# Mutating a nanobody against an HTH HARE-type domain-containing protein

Target, an HTH HARE-type domain-containing protein: MTDIDNYLEIKRELLQAQLKIVYRHQRKTVPHGQKVKRTSNLTIVEDILQNSGQPLHISKIIQIAQKDYGVNLDRDSIVSALIKKINAGKTFIRVAPNTFALKINTEAVDEGGAL

Starting nanobody, numbered sequentially along the chain: QVQLQESGGGLVQAGGSLTLSCAVSGLTSSPIAMGWFRQAPGKEREFVAAITRSGLLIYYTDSVKGRFTISRDNAKNTVFLQMNSLKPEDTAVYYCAAALSFNPRRVPEPSSYDYWGQGTQVTVSS

Predicted complex (target, then binder):
């Protein structure tokens, strides 16, 4: 009983992995896919900060981008882009050195009883 | 063991509405993204919609924009597709998909998704 259940679970996982490989190769041989709106690196950072609900250090943002989104963010490039948005008063704020949040996130907690 | 279970398919007249849902079980945390694909007979499986765990990033194929709405309930690991103003061209098997790692530049690509449901039939009559 347990051995049969274990076999079926392993089989299911293998089939799903094989299906993923097949789809990857379809992309290589027939690169035509449906079009959707492009997502910038800054939009990925926005999604990361929204999901965390609190400020994150840039090192953590880069780690999450790699782990969860498969995207390698160049630190200098992404910090420069964040600073540009912050100086324009848009989307992000800097709450500490190399530590960023969404403007909405900072209203929640990190002011620590100030005012 | 990870399972995706679609429900809510059926037969509906053109101009009608359906809501599809998909529950994910066997995962310890919410998928980074969930989405819907569809496949009509004799055609390739095509992307319909996707949503990230935060709900901030939402994607639709052009043919469904304004008619379909994707949403999710992370507490229940469930994704929904509200389909309004249905057309005969929407007739297909609809597949739920989930991604543990999700590249936003490859949203419509089936290879971006790690787990798939068995599909639910949607038939839109004239």

All structures and binding effects described here were predicted by computation, and none was measured.

Design 1 combined F102Y and D114E in the nanobody's CDR3. F102 had shared a backbone hydrogen bond with target D68, and D114 a salt bridge with target K20. The modelled interface deteriorated, so the starting nanobody remained the baseline. Y102 kept the backbone bond, but E114 found no lasting partner. The longer acid may have been poorly placed for K20, although either mutation could have contributed.

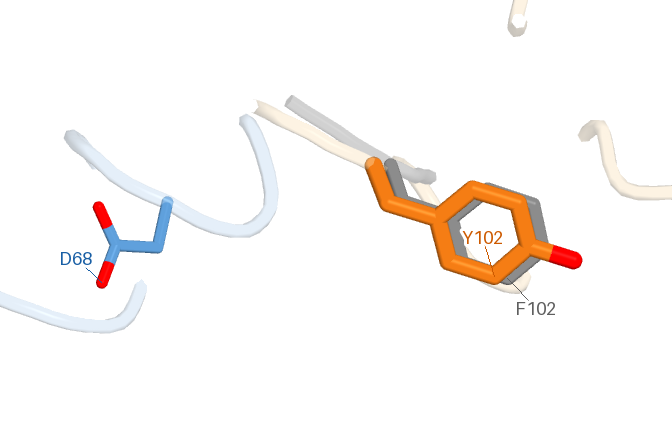
F102Y beside target D68, with the old side chain gray, the new one orange and target residues blue. In every panel, a dashed line is a polar contact in that particular model; a bond that most other predictions lack is treated as absent in the text.

Design 2 introduced P108L in CDR3, where proline had rested against target loop residues Q34 and V36. The modelled interface improved, and this became the baseline. Leucine kept both contacts and added target P31 and K35, probably because its longer, flexible side chain could cover more of the loop.

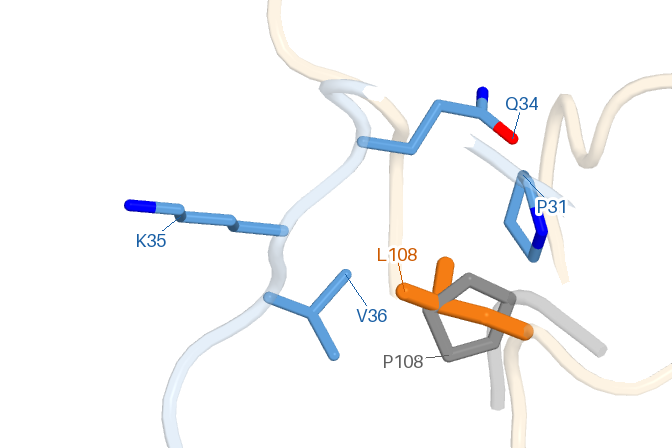
P108L with target P31, Q34, K35 and V36.

Design 3 carried L108Y, replacing the leucine that lay along target P31, Q34, K35 and V36. It was predicted to be highly damaging. Tyrosine touched only target V30 and V36, and nanobody S101 lost its hydrogen bonds. A rigid ring apparently followed the loop less well.

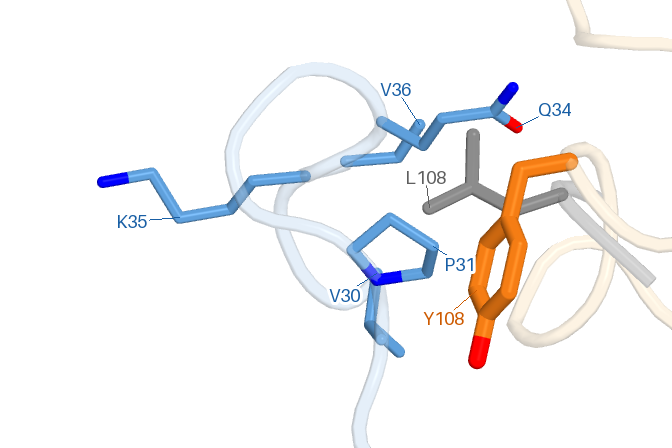
L108Y with target V30, P31 and Q34 to V36.

Design 4 made L57N in CDR2, where leucine had packed against target helix residues T43 and D47. The modelled interface deteriorated sharply. No reliable binding pose emerged, so it is only an inference that this patch needs nonpolar cover that an amide cannot supply.

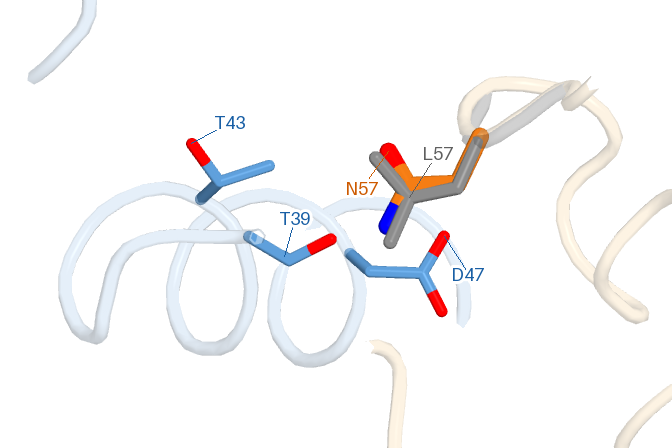
L57N laid onto the baseline pose, near target T39, T43 and D47.

Design 5 tested F102R, at the residue whose backbone bonded to that of target D68. The prediction was severe damage, and the nanobody could not be placed with confidence. A backbone contact does not explain this sensitivity, but the phenyl ring may help shape CDR3.

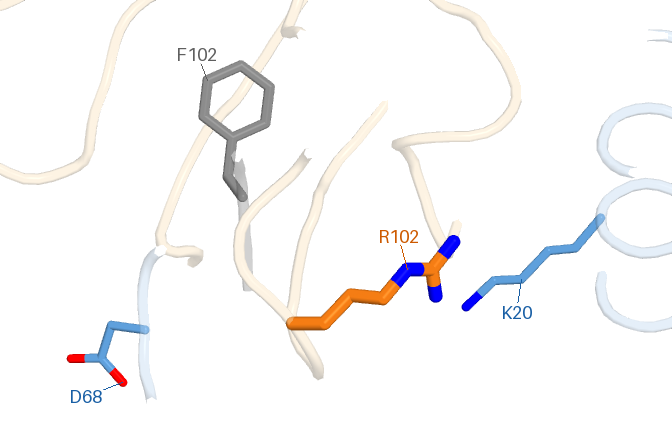
F102R laid onto the baseline pose, near target K20 and D68.

Design 6 introduced S101K in CDR3, where serine had hydrogen-bonded to the backbone of target K67 and D68. The mutation was predicted to be tolerated, and the baseline stayed as it was. Lysine leaned against the same residues, so packing may have offset the lost bonds.

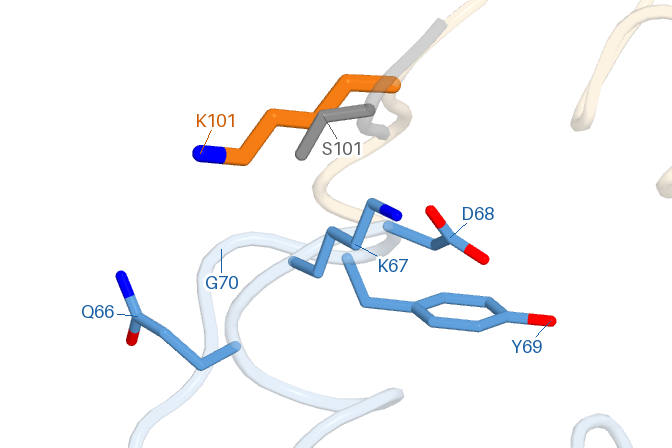
S101K beside target Q66 to G70.

Design 7 carried N103Y, at a CDR3 asparagine that had only grazed target Y69, G70 and V71. The modelled interface deteriorated greatly. Tyrosine did settle against target Y69 and G70, but nanobody S101 lost its bond to target D68, and nanobody Q1 left target E9 and E13. Accommodating the ring may have disturbed the wider fit.

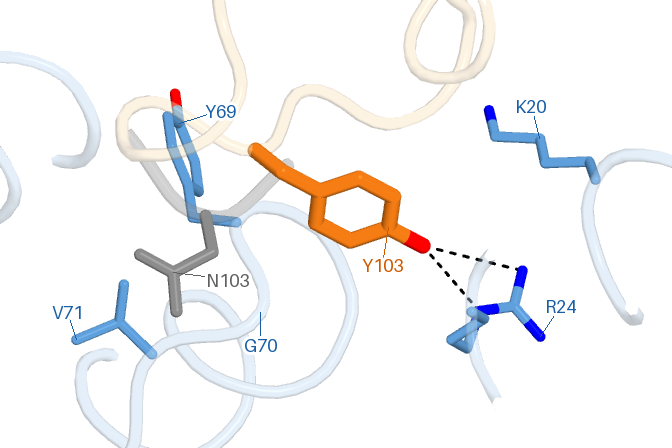
N103Y with target K20, R24 and Y69 to V71.

Design 8 paired L108T with D114H. L108 had covered target P31 and Q34 to V36, while D114 had formed the salt bridge to target K20. The pair was predicted to be damaging. The pose shifted, T108 reached only target V36, and H114 made no stable contact. Reduced packing and the missing charge could both have mattered.

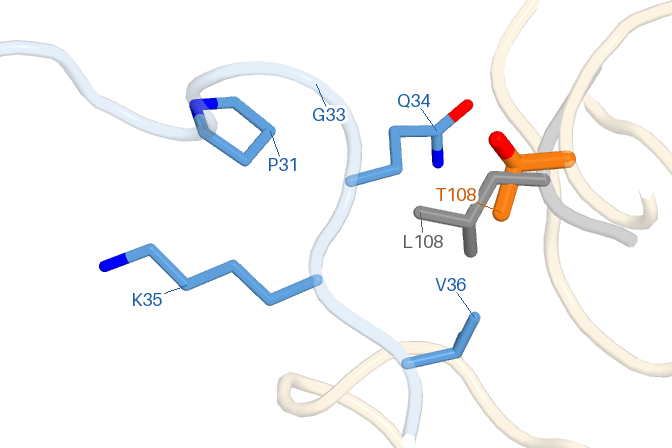
L108T with target P31 and G33 to V36.

Design 9 made N103I, again at the asparagine skimming target Y69 to V71. Predicted damage was large, and no dependable pose was found. Together with the tyrosine result, this suggests that the position favors a small polar residue, perhaps to maintain the loop's conformation.

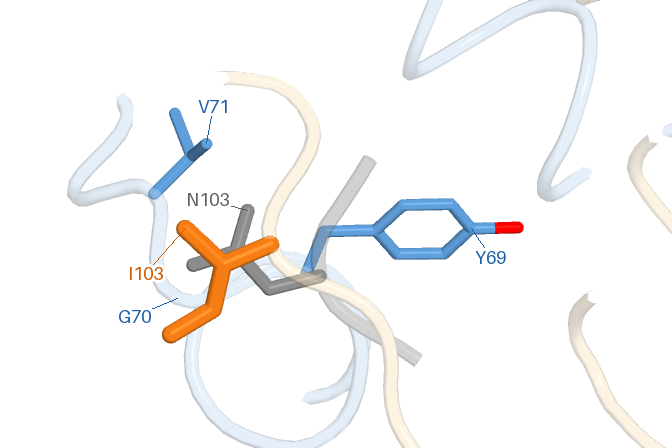
N103I near target Y69, G70 and V71.

Design 10 placed L108W where leucine had contacted target P31, Q34, K35 and V36. The modelled interface deteriorated severely. Tryptophan had no persistent contact, and nanobody framework residues F47 and T61 lost their hydrogen bonds to target Q34. The indole was probably too bulky to fit beside the loop.

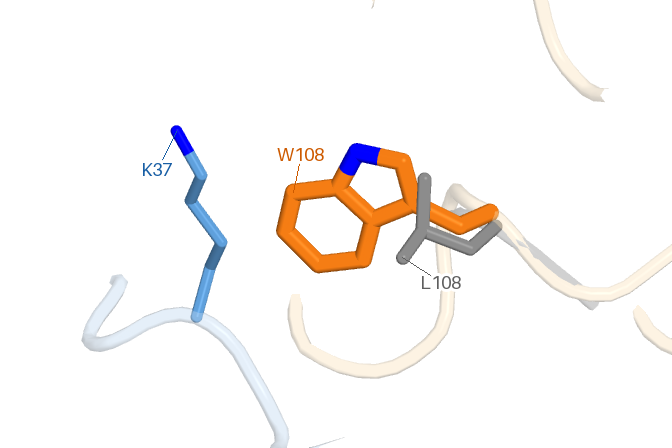
L108W near target K37, with the old nanobody laid onto the new pose.

Design 11 introduced I32L in CDR1, where isoleucine had sat against target D68 and Y69. It was predicted to be advantageous and joined P108L in the baseline. Leucine kept the same partners, while nanobody S101 traded its hydrogen bonds for packing against target D68. Moving the side chain's branch point may have eased the fit, though the contacts give no clear explanation.

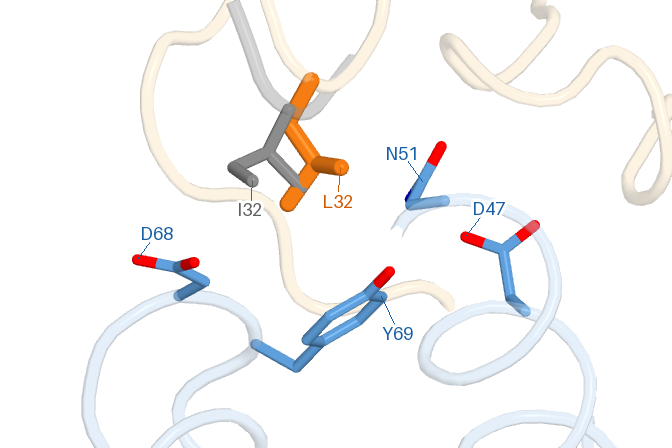
I32L with target D47, N51, D68 and Y69.

Design 12 combined F102Y and S111D in CDR3. F102 had held its backbone bond to target D68, and S111 had touched target Y23 and R24. Together they were predicted to be damaging. Y102 preserved the bond, D111 lay against target K28, and nanobody D114 lost its salt bridge to target K20. The added charge may have displaced this stretch of CDR3, but the tyrosine's share is unknown.

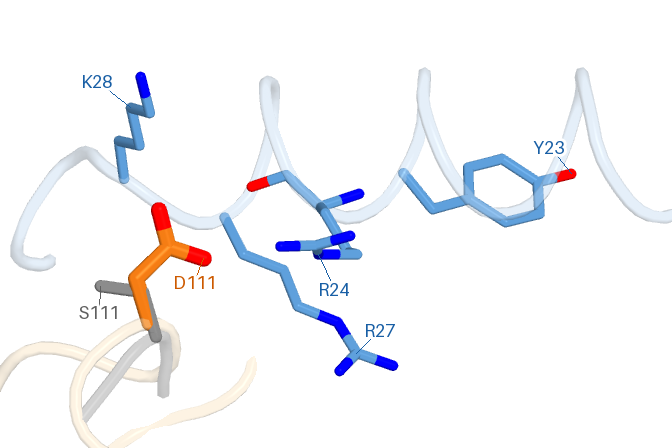
S111D with target Y23, R24, R27 and K28.

Design 13 tested S54T in CDR2, where serine had hydrogen-bonded to target D47, touched Q50 and bonded through its backbone to N51. The modelled interface held about level, and the mutation was not adopted. Threonine kept the D47 bond and packed against all three. Nanobody R53 gained a bond to target N51, perhaps balancing packing lost elsewhere.

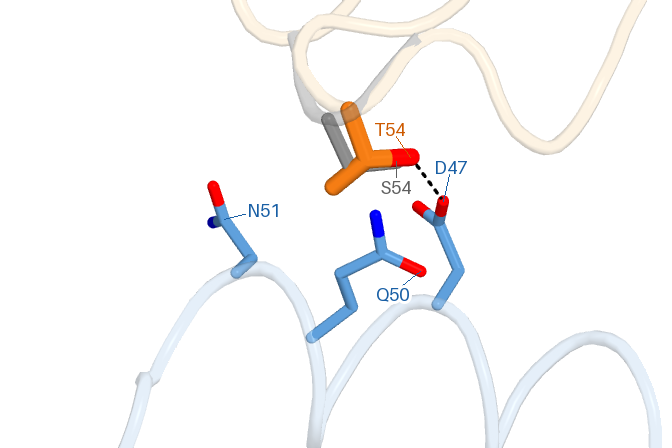
S54T with target D47, Q50 and N51.

Design 14 carried R105L in CDR3. Arginine had hydrogen-bonded to target N41 and the T39 backbone, and had lain against target R38 despite their shared charge. The mutation was predicted to be very damaging. Leucine made no lasting contact, suggesting that arginine's reach and hydrogen bonds outweighed any repulsion.

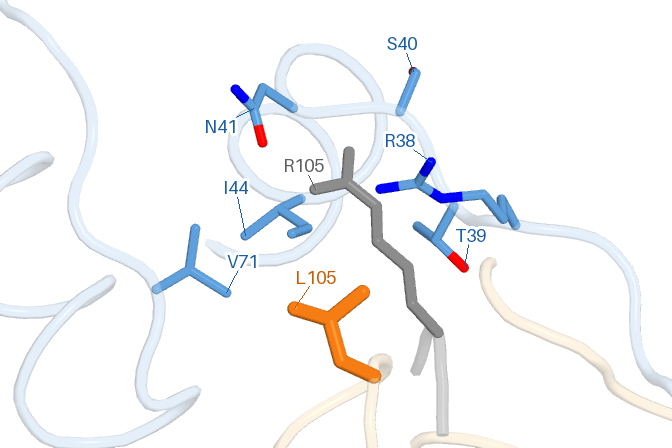
R105L with target R38 to N41, I44 and V71.

Design 15 applied S101K to the newer baseline, in which serine rested against target D68. Again it was predicted to be tolerated, and was not kept. Lysine touched the same residue, and its positive charge apparently earned little beside that acid.

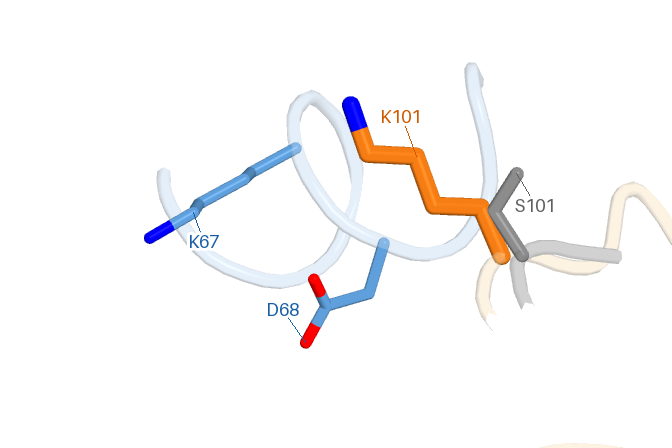
S101K with target K67 and D68.

Design 16 joined S54Y with P110I. S54 had engaged target D47, Q50 and N51, while P110 in CDR3 had rested on target Y23. The modelled interface deteriorated steeply. Y54 packed against Q50 and N51 without the hydrogen bonds, I110 merely brushed target T29, and nanobody R45 lost its bond to Y23. Either site could account for the decline.

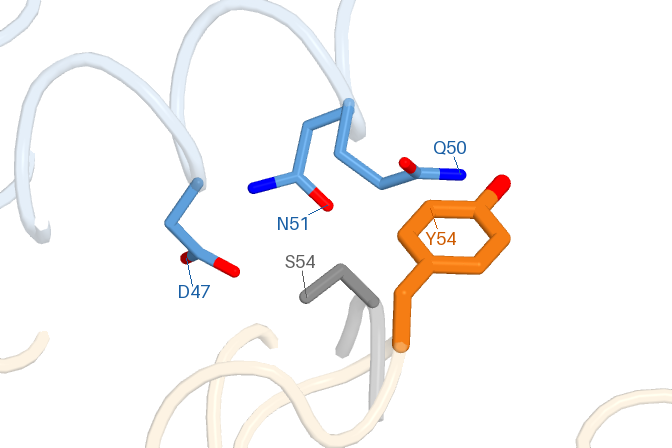
S54Y with target D47, Q50 and N51.

Design 17 made L57D, at the leucine covering target T43 and D47. It was predicted to be strongly damaging and yielded no trustworthy pose. As with asparagine, lost nonpolar packing is a likely cause, here possibly compounded by repulsion from D47.

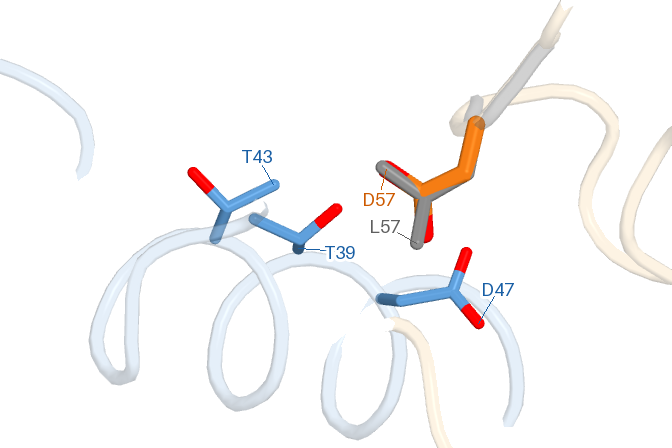
L57D laid onto the baseline pose, near target T39, T43 and D47.

Design 18 combined S54T and Y59W in CDR2. S54 had contacted target D47, Q50 and N51, while Y59 had touched target V36 and hydrogen-bonded to T39. The modelled interface improved, and both mutations entered the baseline. T54 kept the D47 bond, nanobody R53 gained one to N51, and W59 stayed on V36 without the T39 bond. Because S54T alone had been neutral, the gain probably came from tryptophan's broader ring, by itself or together with threonine.

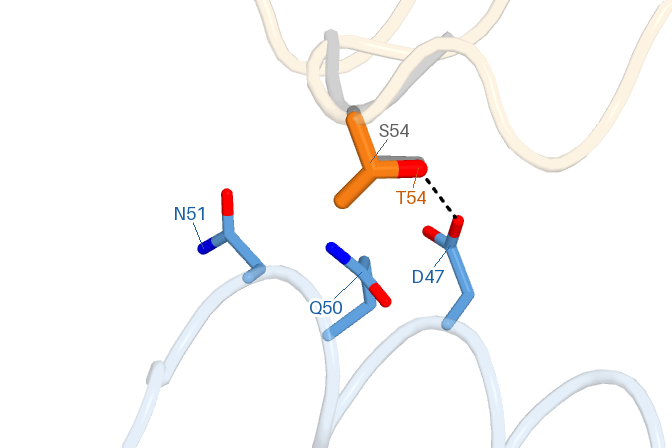
S54T beside target D47, Q50 and N51.

The best design carried I32L, S54T, Y59W and P108L. Its interface was confidently modelled and predicted to be far better than the starting one.

Final nanobody: QVQLQESGGGLVQAGGSLTLSCAVSGLTSSPLAMGWFRQAPGKEREFVAAITRTGLLIWYTDSVKGRFTISRDNAKNTVFLQMNSLKPEDTAVYYCAAALSFNPRRVLEPSSYDYWGQGTQVTVSS

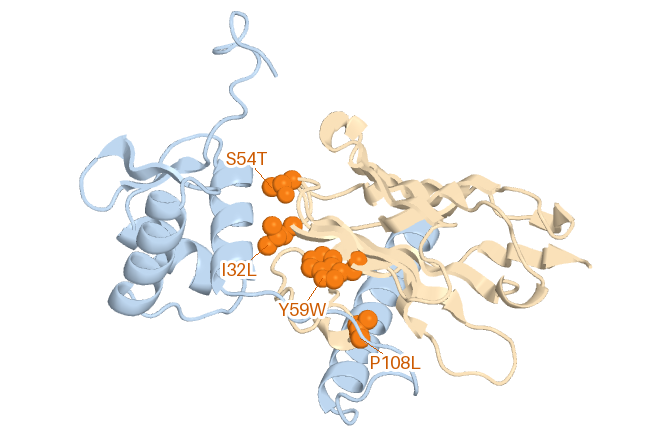
The final complex, with the target pale blue, the nanobody pale orange and side chains that differ from the start as orange spheres.

Against this target, the predictions favor well-fitted nonpolar contact with the loop around target V36. Leucine suits nanobody position 108, where aromatic rings should be avoided, while tryptophan suits position 59, at least alongside T54. At the helix bearing target D47, they favor leucine over a polar residue at nanobody position 57, and a small hydroxyl-bearing side chain at 54.

Near target D68 and Y69, the favored nanobody residues are L32, F102 and N103, with serine or lysine acceptable at 101. Arginine at 102 and bulky hydrophobic residues at 103 are disfavored. Nanobody R105 appears worth keeping for its hydrogen bonds to target T39 and N41. The predictions also lean toward leaving nanobody P110, S111 and D114 alone, though these were changed only in double mutants and the D114 salt bridge was not among the final model's contacts.